Mutations in a minibinder against coronavirus 229E Nsp7

The target was the Nsp7 polymerase cofactor domain of replicase polyprotein 1a from human coronavirus 229E.

Target sequence: SKLTDLKCTNVVLMGILSNMNIASNSKEWAYCVEMHNKINLCDDPETAQELLLALLAFFLSKHSDFGLGDLVDSYFENDSILQ

Starting binder sequence: SALQAVIDFMQRVARLFMKRIRNAKGYSLAEKIRILEEVIDAFISFSDSVMNFVKENSPEKTEEQLEEIKEQLDENIDELKEFKEEVEEELAAQ

Backbone model:
Amino acid sequence: SKLTDLKCTNVVLMGILSNMNIASNSKEWAYCVEMHNKINLCDDPETAQELLLALLAFFLSKHSDFGLGDLVDSYFENDSILQ
Amino acid sequence: SALQAVIDFMQRVARLFMKRIRNAKGYSLAEKIRILEEVIDAFISFSDSVMNFVKENSPEKTEEQLEEIKEQLDENIDELKEFKEEVEEELAAQ
């Protein structure tokens, strides 16, 4: 199913993130663990996909002072972001 | 596949970043270039982690298969670099 595929994607993404030198006691790693768990508990494939994109976007913007957190929120402008 | 989904998501994020940077108001062209340099570095680092993950977890993949994956990752980086060059040309024209 789409949901099962997204949960498999979550596992692969966490494996990839584990290969990046992210300190285990960092806020960044705590966020990874939190988002990983949210995705695993998610029952809605659209929400799971949005959470995966947000997690990925967070790390791909991490070194930027541009405030891409707001950029990520704008990308998910529809009602599902406000849940 | 799950790996392909990650690569596809990276492309979507790259396109989102370029759209937001292009439309950003209150940022100078020099600031946009600095942001793009940081984003490109993040994509390169993450792409290296993807390749390491694949090598560690899919030893059955041929060198040709690894090259195909790397080419997809490099396409995203190249697209970001092309956008950065566009902004650099804009700055030089001022």

Every structure and outcome here reflects a computed view of the interface, not a laboratory measurement.

Methionine in place of the binder's Ala42 was predicted to render it far less potent at binding the target. The alanine, on helix 2, had rested against target Leu60, and the mutant could not be placed reliably on the target. There was probably too little room for the longer side chain.

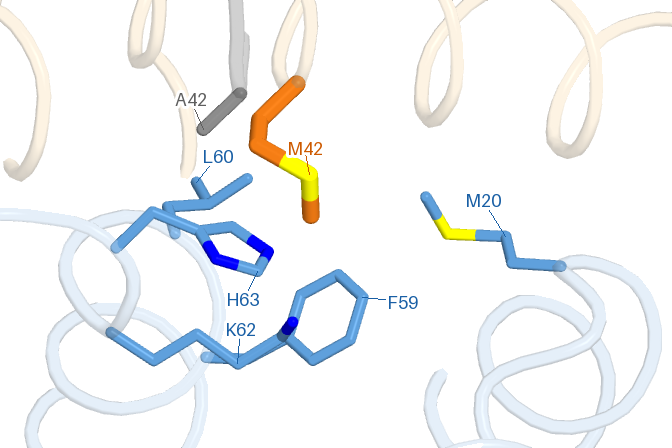
Methionine in place of Ala42, with the old side chain gray, the new one orange, and target residues including Met20, Leu60 and His63 blue. The close-ups each come from a single predicted structure, whose polar contacts are dashed; some don't hold up in repeat predictions, and the text doesn't count them.

With isoleucine in place of Leu16, glutamine in place of Glu38 and tyrosine in place of Val50, the design was expected to bind far more loosely. In the baseline, Leu16 on helix 1 met target Tyr75, while on helix 2 Glu38 grazed target Ser64 and Val50 lay against target Ile16. No dependable complex emerged. The bulky tyrosine may have crowded Ile16, but the three effects could not be separated.

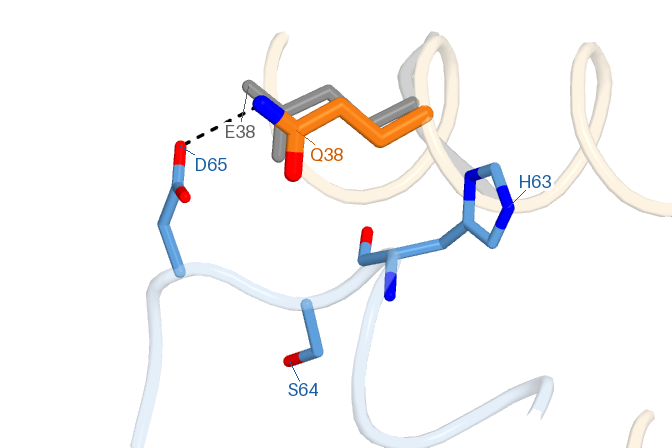
Glutamine in place of Glu38 near target His63, Ser64 and Asp65, with the old binder laid onto the new pose.

Our calculations indicated that leucine in place of Arg12, serine in place of Val13 and asparagine in place of Phe53 strongly disfavored complex formation. On helix 1, Arg12 had touched target Leu53, and Val13 target Leu56, Ala57 and Leu60. Phe53 on helix 2 had covered target Val12, Gly15 and Ile16. Putting polar groups against two greasy patches could explain why no convincing binding mode remained.

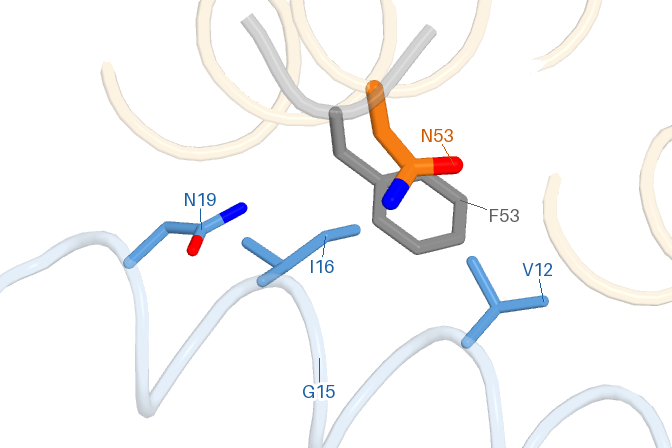
Asparagine in place of Phe53, with target Val12, Gly15, Ile16 and Asn19.

Serine in place of Glu38 made the binder more potent in the prediction, and this design became the baseline. Where glutamate had only brushed target Ser64, serine hydrogen-bonded to the backbone of target Ser64 and Asp65. The binder's Ala42 also shifted from target Leu60 to His63 and Ser64. A small, uncharged residue seemed to let helix 2 settle against this stretch.

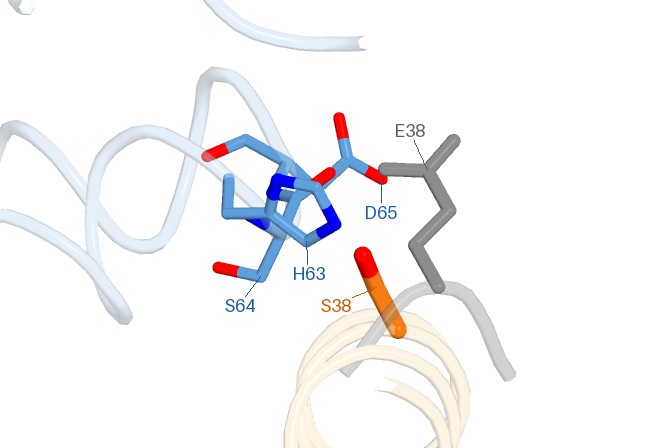
Serine in place of Glu38, with target His63, Ser64 and Asp65.

As for histidine in place of Arg20 on helix 1, modelled binding was much looser. Arginine had leaned on target Tyr75. Histidine kept that contact, reached target Leu71 and hydrogen-bonded to its backbone. Elsewhere, some contacts formed, while binder Phe9 lost target Leu53 and binder Ala42 lost target His63 and Ser64. This mixed picture did not explain so large a drop.

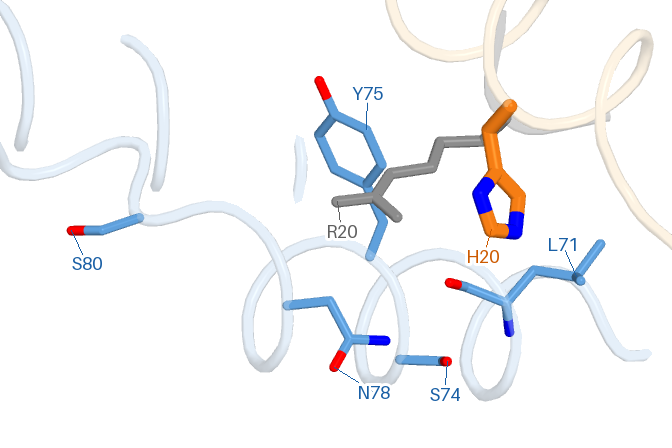
Histidine in place of Arg20, with target Leu71, Ser74 and Tyr75.

Tyrosine in place of Phe17 on helix 1 was calculated to be about neutral toward complex formation. Phenylalanine had sat among target Leu60, Ser61 and Leu68. Tyrosine added hydrogen bonds to target Ser61, Ser64 and nearby backbone, which perhaps only repaid the cost of stripping water from its hydroxyl. The baseline kept phenylalanine.

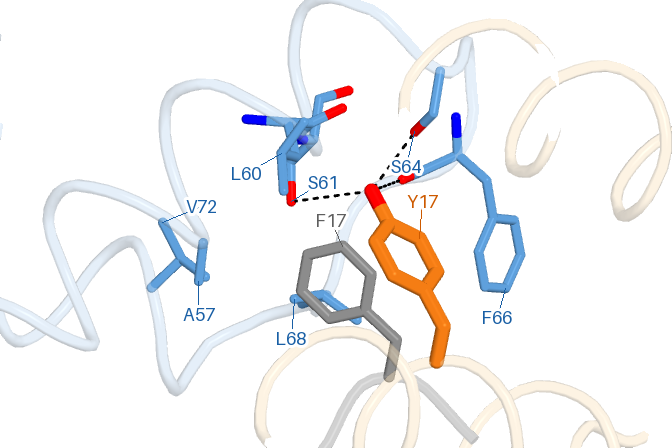
Tyrosine in place of Phe17, with target Leu60, Ser61, Ser64, Phe66 and Leu68.

Tyrosine in place of Leu16, leucine in place of Phe17 and valine in place of Ser49 sharply reduced predicted potency. Leu16 had contacted target Tyr75, and Phe17 the patch around target Leu60. Ser49 on helix 2 had touched target Met20 and hydrogen-bonded to the backbone of target Ile16. Valine lacks serine's hydroxyl, but with three mutations and no trustworthy complex, the cause stayed open.

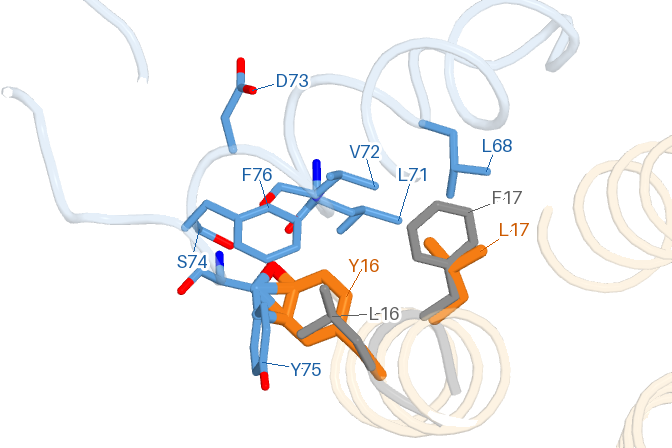
Tyrosine in place of Leu16 and leucine in place of Phe17, with target Leu68, Val72, Tyr75 and Phe76.

With leucine in place of Phe9 on helix 1, the design was predicted to bind more tightly and became the baseline. The ring had spanned target Thr9, Gln49, Leu52 and Leu53, whereas leucine touched only the two leucines. Binder Arg12 meanwhile gained a salt bridge to target Glu50. The compact, branched side chain may have seated the helix better.

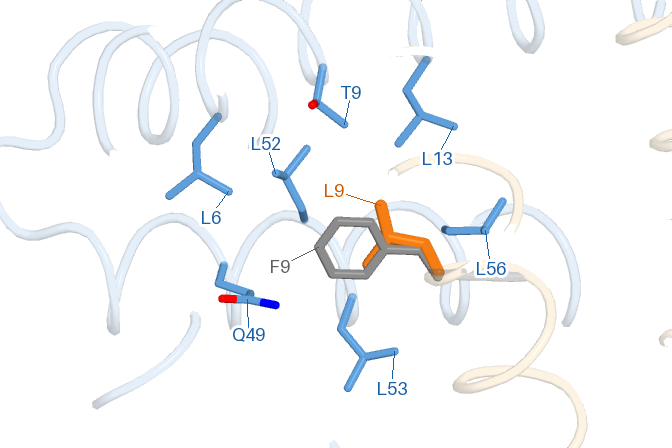
Leucine in place of Phe9, with target Thr9, Gln49, Leu52 and Leu53.

Our calculations indicated that lysine in place of Arg20, glycine in place of Ser38 and tyrosine in place of Phe53 together had little effect on complex formation, and none was kept. Lysine preserved a hydrogen bond to target Ser74 but lost target Tyr75. Glycine skimmed target Ser64, as serine did in this baseline, and tyrosine covered the same patch as phenylalanine. Small size at position 38 thus seemed more important than the hydroxyl.

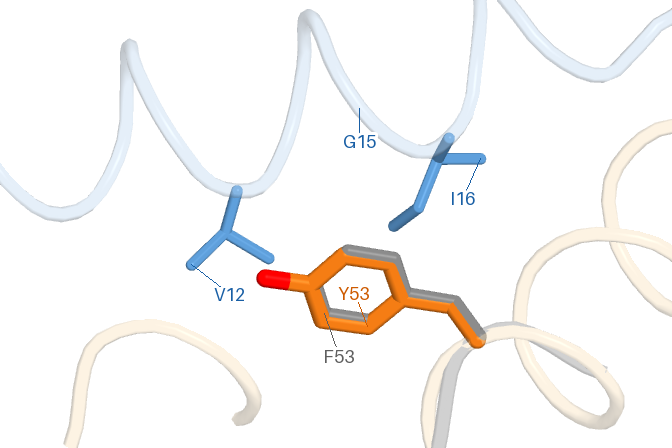
Tyrosine in place of Phe53, with target Val12, Gly15 and Ile16.

Tryptophan in place of Phe46 on helix 2 was predicted to leave the binder far less potent. Phenylalanine had nestled among target Leu13, Ile16, Leu17, Met20, Leu56 and Leu60, and the mutant found no well-defined position on the target. This hydrophobic pocket was probably already full with a single ring.

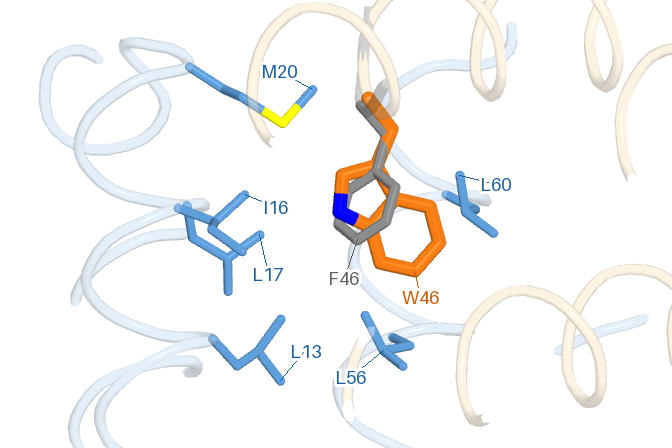
Tryptophan in place of Phe46, with target Leu13, Ile16, Leu17, Met20, Leu56 and Leu60.

As for leucine in place of Ile35 on helix 2, the design was expected to bind much like the baseline, which stayed unchanged. Both isomers lay against target Phe66 and Leu68, suggesting that this site cared little where the side chain branched.

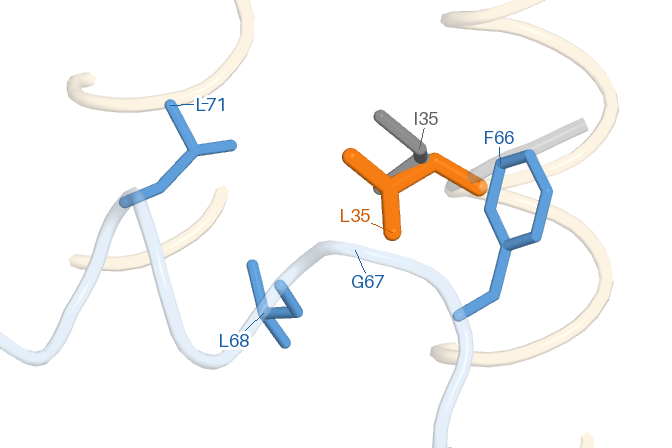
Leucine in place of Ile35, with target Phe66, Gly67, Leu68 and Leu71.

Asparagine in place of Ala5, leucine in place of Arg20 and tyrosine in place of Ser58 favored complex formation in the calculations, and all three were carried forward. On helix 1, Asn5 added a hydrogen bond to target Thr9, which alanine had simply touched. Leu20 gave up the bond to target Ser74 and lay against target Leu71, Val72 and Tyr75, a surface suited to a nonpolar residue, while binder Leu16 gained target Phe76. Tyr58, in a loop, only just reached target Val12, where serine had made no lasting contact. No single mutation could be given the credit.

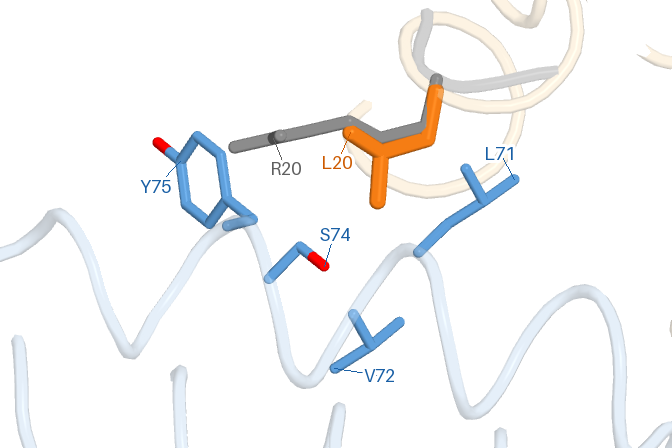
Leucine in place of Arg20, with target Leu71, Val72, Ser74 and Tyr75.

Leucine in place of Phe17, glycine in place of Ser38 and serine in place of Asp41 left predicted potency about the same, so the baseline stood. Of the ring's broad contacts, leucine retained only target Leu68. Glycine lost the hydrogen bond to target Ser64, though the backbone of binder Ile35 gained one, possibly compensating. Position 41 on helix 2 engaged the target in neither design. Leu17 alone therefore seemed unlikely to explain the earlier drop, when it accompanied Tyr16 and Val49.

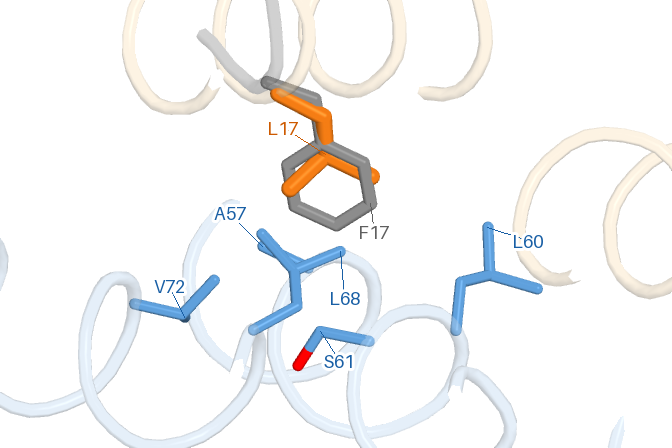
Leucine in place of Phe17, with target Ala57, Leu60, Ser61, Leu68 and Val72.

With aspartate in place of Ser45 on helix 2, modelled binding roughly matched the baseline, and the mutation was not kept. Serine had lightly touched target Met20. Aspartate hydrogen-bonded to target His63, while binder Leu9 lost target Leu56. Competition from water may have limited the new bond's value.

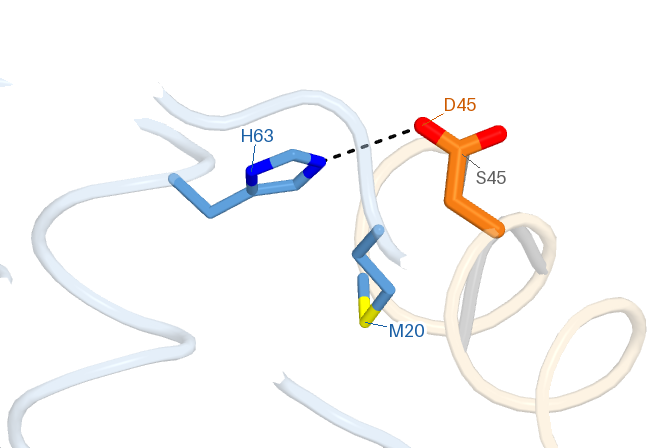
Aspartate in place of Ser45, with target Met20 and His63.

Our calculations indicated that arginine in place of Asn5 was essentially neutral toward complex formation, so asparagine stayed. Arginine stretched across target Asp5, Leu6 and Thr9 but lost the hydrogen bond to Thr9, apparently an even trade.

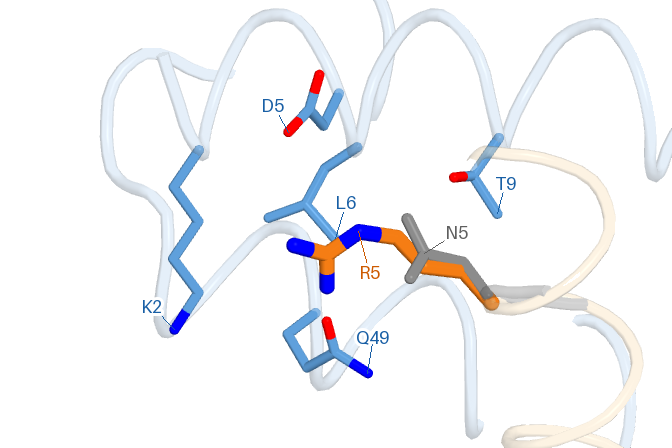
Arginine in place of Asn5, with target Asp5, Leu6 and Thr9.

Methionine in place of Leu9, histidine in place of Phe43 and methionine in place of Phe53 were predicted to render the binder less potent, and were not kept. Met9 held target Leu52 but lost Leu53 and Leu56, and Met53 held target Ile16 but lost Val12 and Gly15. His43 on helix 2 still met target Leu60, though with a more polar ring. Thinner hydrophobic coverage was a plausible cause, but each mutation's share was unknown.

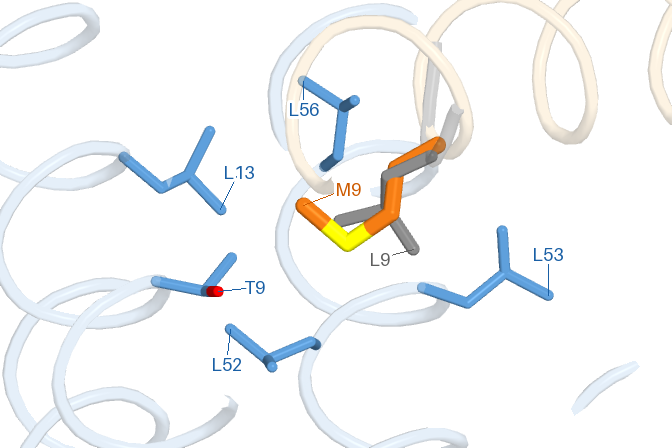
Methionine in place of Leu9, with target Leu52, Leu53 and Leu56.

The best design overall carried Asn5, Leu9, Leu20, Ser38 and Tyr58, and was predicted to bind far better than the start.

Final binder sequence: SALQNVIDLMQRVARLFMKLIRNAKGYSLAEKIRILESVIDAFISFSDSVMNFVKENYPEKTEEQLEEIKEQLDENIDELKEFKEEVEEELAAQ

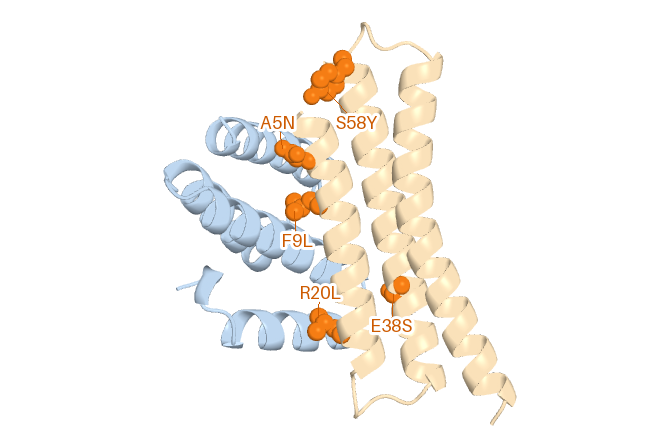
The whole final complex, with the target pale blue, the binder pale orange, and side chains that differ from the start as orange spheres.

Taken together, the predictions favored two binder helices presenting well-fitted hydrophobic side chains. On helix 1, that meant leucine at position 9 against target Leu52 and Leu53, with Val13, Leu16 and phenylalanine or tyrosine at 17 continuing the face. Leucine at 20 fitted against target Leu71, Val72 and Tyr75, though it was never tested alone. On helix 2, they favored phenylalanine at 46 in the central pocket, an aliphatic residue at 35, small residues at 38 and 42, and probably an aromatic ring at 53 over target Gly15.

Polar contacts from binder Asn5, Arg12 and Ser49 accompanied this core, but extra hydrogen bonds at 17 or 45 brought no computed gain. The predictions argued against methionine at 42, tryptophan at 46 and histidine at 20 and, less certainly because the mutations came in groups, against polar residues at 13, 43 and 53.